User: Which surface of the MobA-like NTP transferase domain-containing protein from Clostridia does this nanobody cover?
Target: MKIAAVLMAAGASSRFGECKLIKEFASRPMFEYALDALPADKLCAVAVVSGRAEILAAAEARGFIPVLNDRPEDGPPRTIRLGMEAVGDADGIMFMVADQPLLRRESVAGEIDFFAKNAGSIVAMGHGARRGNPVIFPREFFDELKALRGERGGGAVMAAHRERKMLYQLENE
Starting nanobody: QVQLQESGGGLVQAGGSLRLSCAASGSTSDITFMGWYRQAPGKQREFVAISGSVKDNYAGSVKGRFTISRDNAKNTVYLQMNSLEPEDTAVYYCNVIVGTTQYWGQGTQVTVSA

The predicted pose of the binder on its target:
Amino acid sequence: MKIAAVLMAAGASSRFGECKLIKEFASRPMFEYALDALPADKLCAVAVVSGRAEILAAAEARGFIPVLNDRPEDGPPRTIRLGMEAVGDADGIMFMVADQPLLRRESVAGEIDFFAKNAGSIVAMGHGARRGNPVIFPREFFDELKALRGERGGGAVMAAHRERKMLYQLENE
Amino acid sequence: QVQLQESGGGLVQAGGSLRLSCAASGSTSDITFMGWYRQAPGKQREFVAISGSVKDNYAGSVKGRFTISRDNAKNTVYLQMNSLEPEDTAVYYCNVIVGTTQYWGQGTQVTVSA
Repeated sequence: MKIAAVLMAAGASSRFGECKLIKEFASRPMFEYALDALPADKLCAVAVVSGRAEILAAAEARGFIPVLNDRPEDGPPRTIRLGMEAVGDADGIMFMVADQPLLRRESVAGEIDFFAKNAGSIVAMGHGARRGNPVIFPREFFDELKALRGERGGGAVMAAHRERKMLYQLENE
Repeated sequence: QVQLQESGGGLVQAGGSLRLSCAASGSTSDITFMGWYRQAPGKQREFVAISGSVKDNYAGSVKGRFTISRDNAKNTVYLQMNSLEPEDTAVYYCNVIVGTTQYWGQGTQVTVSA
């Protein structure tokens, strides 16, 4: 089973002003935590989509595909399309955001394994009542993801297909 | 500063081949990676290929048809484009990262006729 990942690192944080992914968290840029959480050995391809040279360089240094989004203001649909094109053919695509510095590599790896055992489902990560990213979509939904417009991201596809969703629930706090 | 000189574009019939090259000059110490993007008329610029320190990576639409290579002594990257299709028609841009700075070439036109 081939599972690829797209790291969504192109967004300007409108709620927080300037791009927060360059800002340090615990003495490291926030985007580096996201890069380190990607279990590359479980993924057939990893695309990192950003408009920031620093993020693209760090992605390349880790063997990931650096994908330029030169219009991040166009919102998540453009980032999704660019990432999906770069990773190419896959049985599932995981979308991960770059502003979760506490997300652990072993949790991401567990979600990938859970998806592999439940490959007909959209798998989202759950922690208590919190649910969302990373989210893994099976191939069936790729055309719908590529068709997103406006400010809509993968959440719109999940909302349209609630009966297809499973949660990978984190057991520890 | 880094200057980029692209060459090798042109007109080719579908099924044909072209080889692009991009030579970097100037302050080229610590080039991290070199690659290619393209922009078709009315479309946004998109990733094609990158020659990196770990492995070469390709957009899914060009895998198996395009091959990237790099001559570090000359600070030059090449893109061998085989089995060209009309959908490959675009301006191809060289992209170079030096440290944390990104540089772009002026572009070279590739036109693939049916």

Expert: It covers a target strand running from Ile65 to Leu68 and the neighbouring helices, which carry Glu60 and Glu85. Numbering is sequential along each chain, with no antibody scheme. Every structure and change in binding described here is a prediction rather than a measurement.

User: What does Gly52Ser do in CDR2?

Expert: It is expected to hurt. Gly52 only grazes the target's Glu60, yet with serine the nanobody has no reliable pose. The loop may need glycine's small size or backbone freedom.

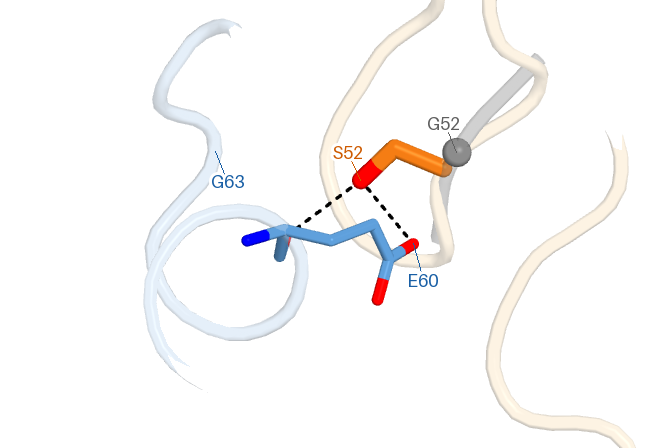
Gly52Ser near target Glu60 and Gly63, with the old side chain gray, the new one orange and target residues blue. These views use one predicted model apiece and draw its polar contacts as dashes; the discussion ignores those that don't recur across predictions.

User: And Ile50Pro, in the same loop?

Expert: Predicted binding is reduced. Ile50 rests against the target's Pro66, and the variant cannot be placed with confidence. Proline may both weaken that hydrophobic contact and distort the backbone.

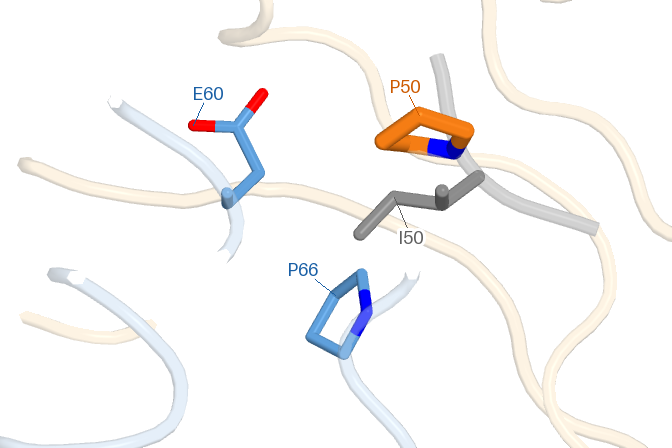
Ile50Pro with target Glu60 and Pro66.

User: How does Tyr58Pro, also in CDR2, fare?

Expert: It outperforms the start by a wide margin in silico and becomes the parent sequence. Both residues merely brush the target's Ala86, so the contact changes lie elsewhere. The binder's Phe33 gains packing on target Leu56 and Ala57, and its Gln44 shifts its packing from Arg78 to Arg81. Its Tyr37 loses a hydrogen bond to the Pro66 backbone, and its Val54 leaves Gly63. Perhaps proline stiffens CDR2 and reseats the nanobody.

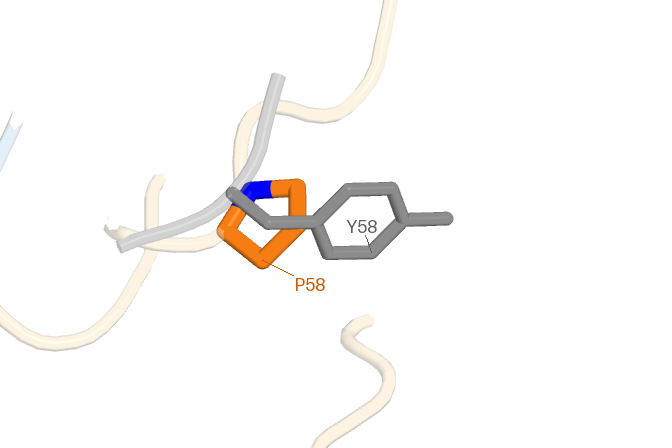
Tyr58Pro, with no target residue close enough to be drawn.

User: What about Ala59Lys in CDR2 with Gln102Lys in CDR3?

Expert: The pair is far inferior by the score. Ala59 lightly touches the target's Glu85 and Ala86, while Gln102 lies against its Leu68 and Asp70. Lysines might seem to suit those acidic neighbours, but no dependable pose emerges, and either edit could be responsible.

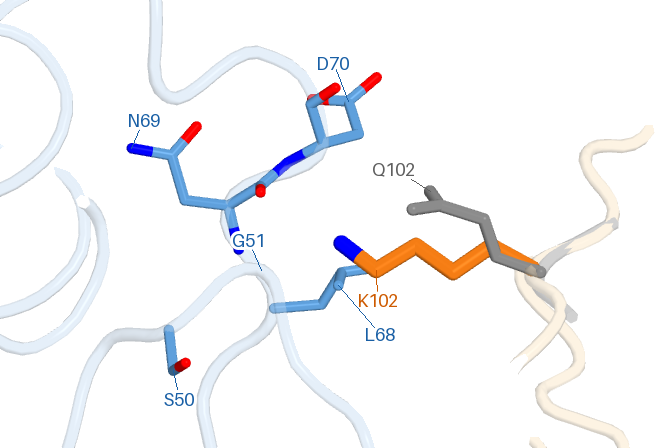
Gln102Lys laid onto the parent's pose, near target Leu68, Asn69 and Asp70.

User: And Phe33Met in CDR1 with Asn57Pro in CDR2?

Expert: Together they are expected to hurt badly. Phe33 covers the target's Leu56, Ala57, Glu60 and Pro66, and Asn57 sits against its Ile65. The variant's placement is uncertain. Flexible methionine may replace a flat ring poorly, or proline may bend the loop.

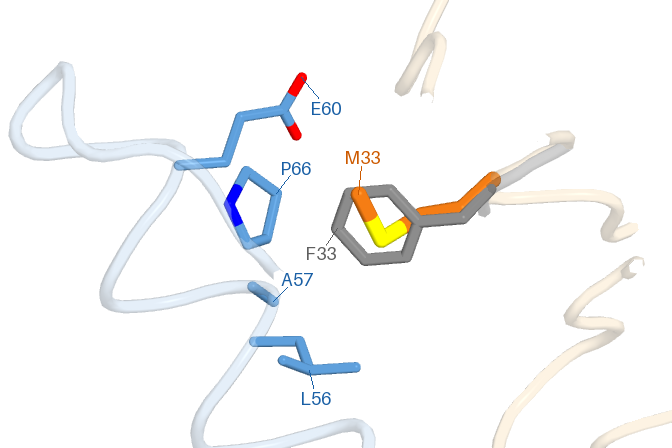
Phe33Met laid onto the parent's pose, among target Leu56, Ala57, Glu60 and Pro66.

User: What happens with Asn57Leu plus Thr100Phe in CDR3?

Expert: Predicted binding falls sharply. In the parent sequence, Asn57 meets the target's Ile65 and Thr100 skims its Ala53 and Glu54. With both replaced, no convincing complex forms, so one or both larger hydrophobic side chains may fit badly.

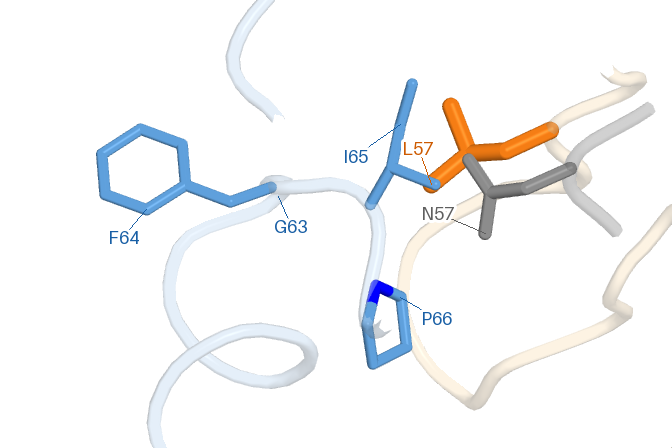
Asn57Leu beside target Gly63, Phe64, Ile65 and Pro66.

User: How about Lys55Arg in CDR2?

Expert: It underperforms in silico. Lys55 makes only glancing contact with the target's Glu60 and Gly63. Arginine keeps the positive charge, hydrogen-bonds with Glu60 and packs against Gly63. Those added contacts do not explain the decline.

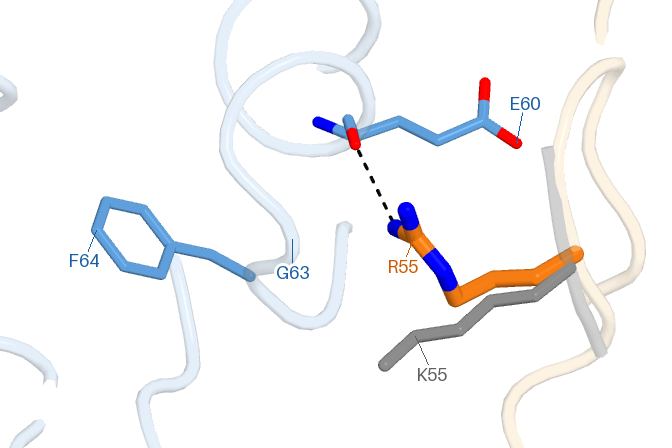
Lys55Arg with target Glu60, Gly63 and Phe64.

User: What of Asp56Asn in CDR2 with Gln102Asn?

Expert: Predicted binding is improved, and both edits join the parent sequence. Binder position 56 has no lasting target contact either way. The shorter Asn102 keeps the target's Leu68 but leaves Asp70, which gains a hydrogen bond from the binder's Trp104 and loses a salt bridge with its Arg45. Removing a negative charge may also suit this acidic surface, though neither edit is isolated.

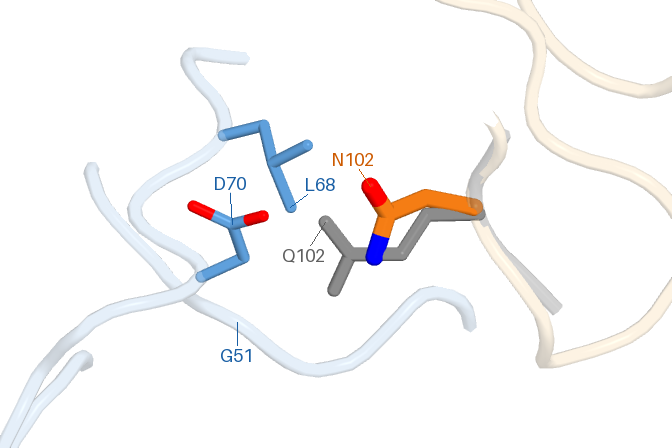
Gln102Asn with target Gly51, Leu68 and Asp70.

User: And Ile50Val with Asn57Val?

Expert: This variant underperforms heavily in silico. The valines keep the contacts with the target's Pro66 and Ile65, respectively, but the binder's Ala59 loses its packing on Glu85. A shorter side chain at 50 or a branched one at 57 may shift the loop.

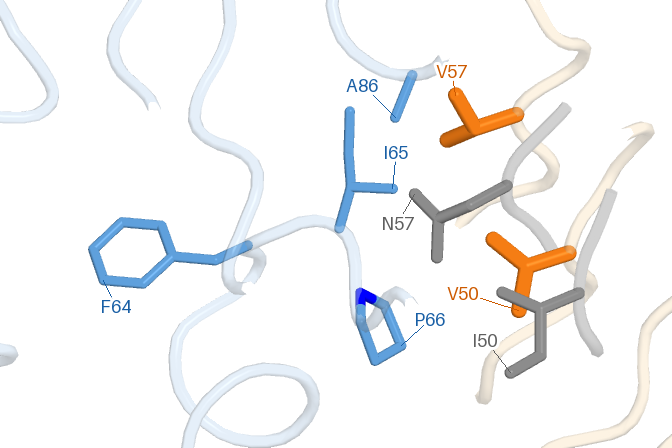
Ile50Val and Asn57Val with target Phe64, Ile65, Pro66 and Ala86.

User: What does Lys55Tyr do?

Expert: It is expected to hurt considerably. In the current parent sequence, the backbone of Lys55 hydrogen-bonds to the target's Glu60, whereas tyrosine leaves the pose unresolved. A neutral ring may suit this acidic spot less than a flexible, positive chain.

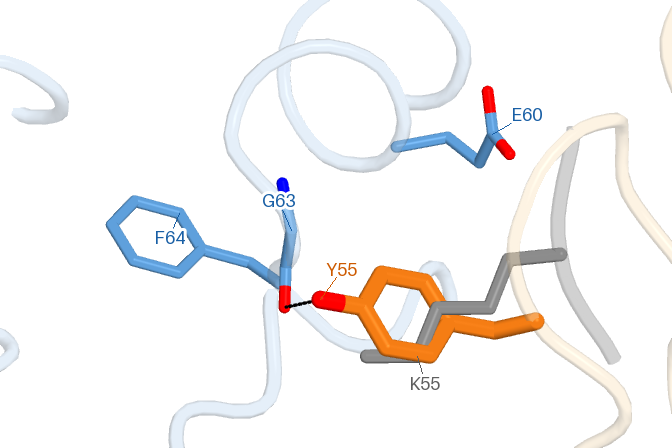
Lys55Tyr with target Glu60, Gly63 and Phe64.

User: And Ile97His in CDR3?

Expert: By the score, it is much inferior. Ile97 lightly contacts the target's Ala53, Leu56 and Leu68. Histidine packs on Leu68, and the binder's Lys55 gains contact with Gly63, but its Ala59 and Gly60 lose their hold on Glu85. The polar ring may tilt the nanobody away from that helix.

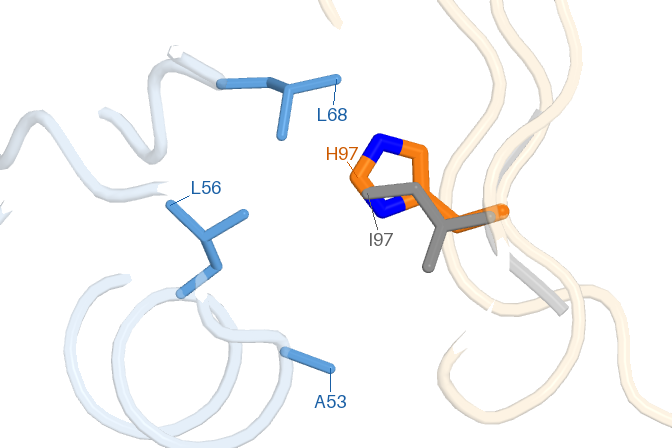
Ile97His with target Ala53, Leu56 and Leu68.

User: How do Gly52Asp and Lys55Phe fare together?

Expert: Predicted binding is greatly reduced. Both parent residues adjoin the target's Glu60, and the variant has no trustworthy pose. Aspartate could repel that glutamate, and phenylalanine removes a positive charge. Each position also suffers from single edits, so both may contribute.

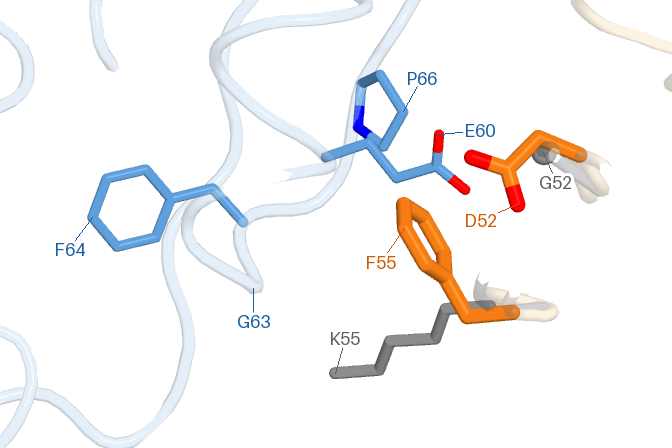
Gly52Asp and Lys55Phe laid onto the parent's pose, near target Glu60, Gly63, Phe64 and Pro66.

User: What about Thr32Leu in CDR1 with Lys55Arg?

Expert: The combination is superior by the score and becomes the parent sequence. Thr32 has no stable target contact, while leucine just reaches the target's Ala53. Arg55 keeps the backbone hydrogen bond to Glu60 and adds one to that residue's own backbone. Arginine alone underperforms in an earlier parent sequence, so the gain could reflect leucine, the pairing or the changed background.

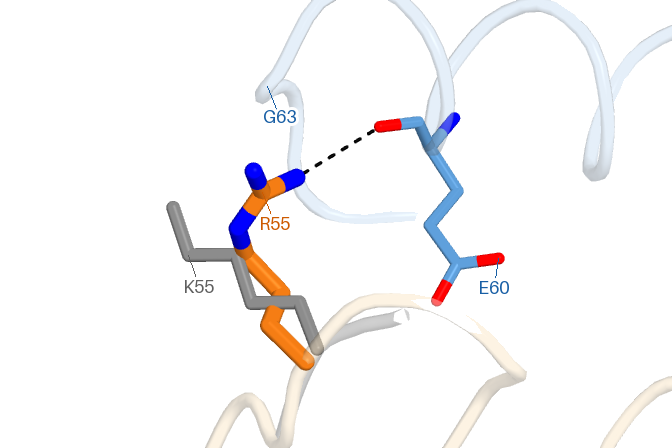
Lys55Arg with target Glu60 and Gly63.

User: And Gly52Lys?

Expert: It is expected to hurt severely. Gly52 sits at the edge of the target's Glu60, and despite lysine's complementary charge, the variant finds no credible pose. With serine and aspartate also faring poorly, space or backbone shape probably matters more than charge.

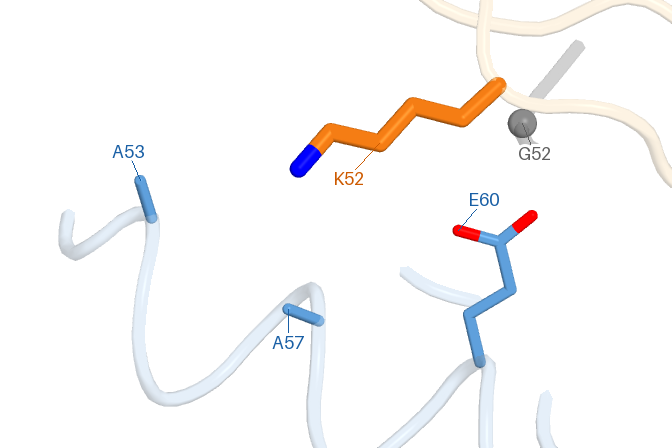
Gly52Lys with target Ala53, Ala57 and Glu60.

User: What comes of Ile97Tyr with Asn102Trp?

Expert: The variant underperforms in silico. Both parent residues lean on the target's Leu68. Tyr97 moves to Ala53, while Trp102 spans Leu56 and Leu68. The binder's Asn57 gains contact with Pro66, but its Phe33 loses Glu60, so the added bulk may displace existing packing.

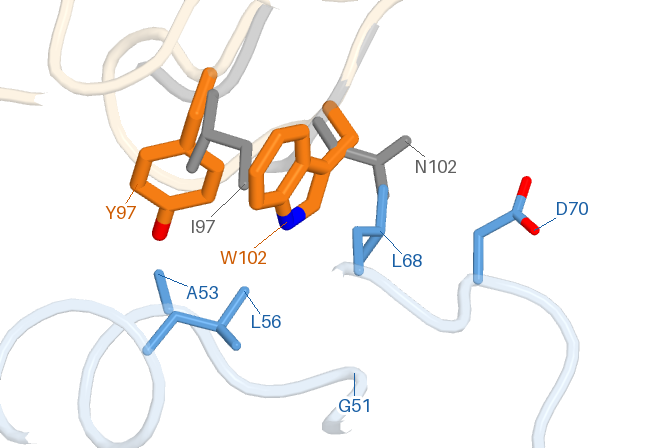
Ile97Tyr and Asn102Trp with target Ala53, Leu56, Leu68 and Asp70.

User: And Leu32Gln with Gly99Trp in CDR3?

Expert: Predicted binding drops steeply. Both positions only graze the target's Ala53, before and after, while the binder's Gly60 loses its backbone hydrogen bond with Glu85. The local contacts do not explain this distant loss.

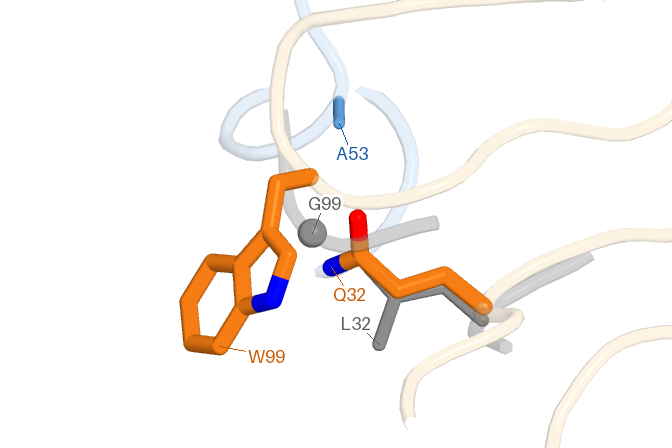
Leu32Gln and Gly99Trp with target Ala53.

User: Which design is best overall?

Expert: The one carrying Thr32Leu, Lys55Arg, Asp56Asn, Tyr58Pro and Gln102Asn. It far outperforms the start in silico, with a confidently modelled interface.
Final nanobody: QVQLQESGGGLVQAGGSLRLSCAASGSTSDILFMGWYRQAPGKQREFVAISGSVRNNPAGSVKGRFTISRDNAKNTVYLQMNSLEPEDTAVYYCNVIVGTTNYWGQGTQVTVSA

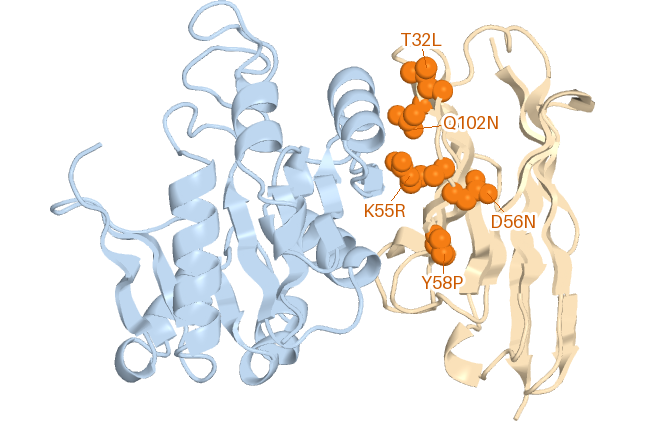
The final complex, with the target pale blue, the binder pale orange and side chains that differ from the start as orange spheres.

User: What does this target want from a binder?

Expert: The predictions favor hydrophobic cover over the target's strand. The binder's aromatic Phe33 and aliphatic Ile50 meet Pro66, its Phe47 and compact, polar Asn57 meet Ile65, and its Ile97, short Asn102 and Trp104 surround Leu68, whose backbone hydrogen-bonds to binder Tyr37.

They also favor hydrogen bonds on either side, many through the backbone: binder Ser53, Val54 and Arg55 to target Glu60, and binder Gly60 and Ser61 to target Glu85. The binder's Gln44 and Trp104 add bonds to Arg81 and Asp70, respectively.

Within CDR2, they favor glycine at 52, a flexible positive residue at 55 and proline at 58, the clearest single gain. They disfavor proline at 50, aromatics at 55, histidine at 97 and shifts that loosen the hold on the target's Glu85. Bulky CDR3 replacements are also suspect, though they appear only in paired edits.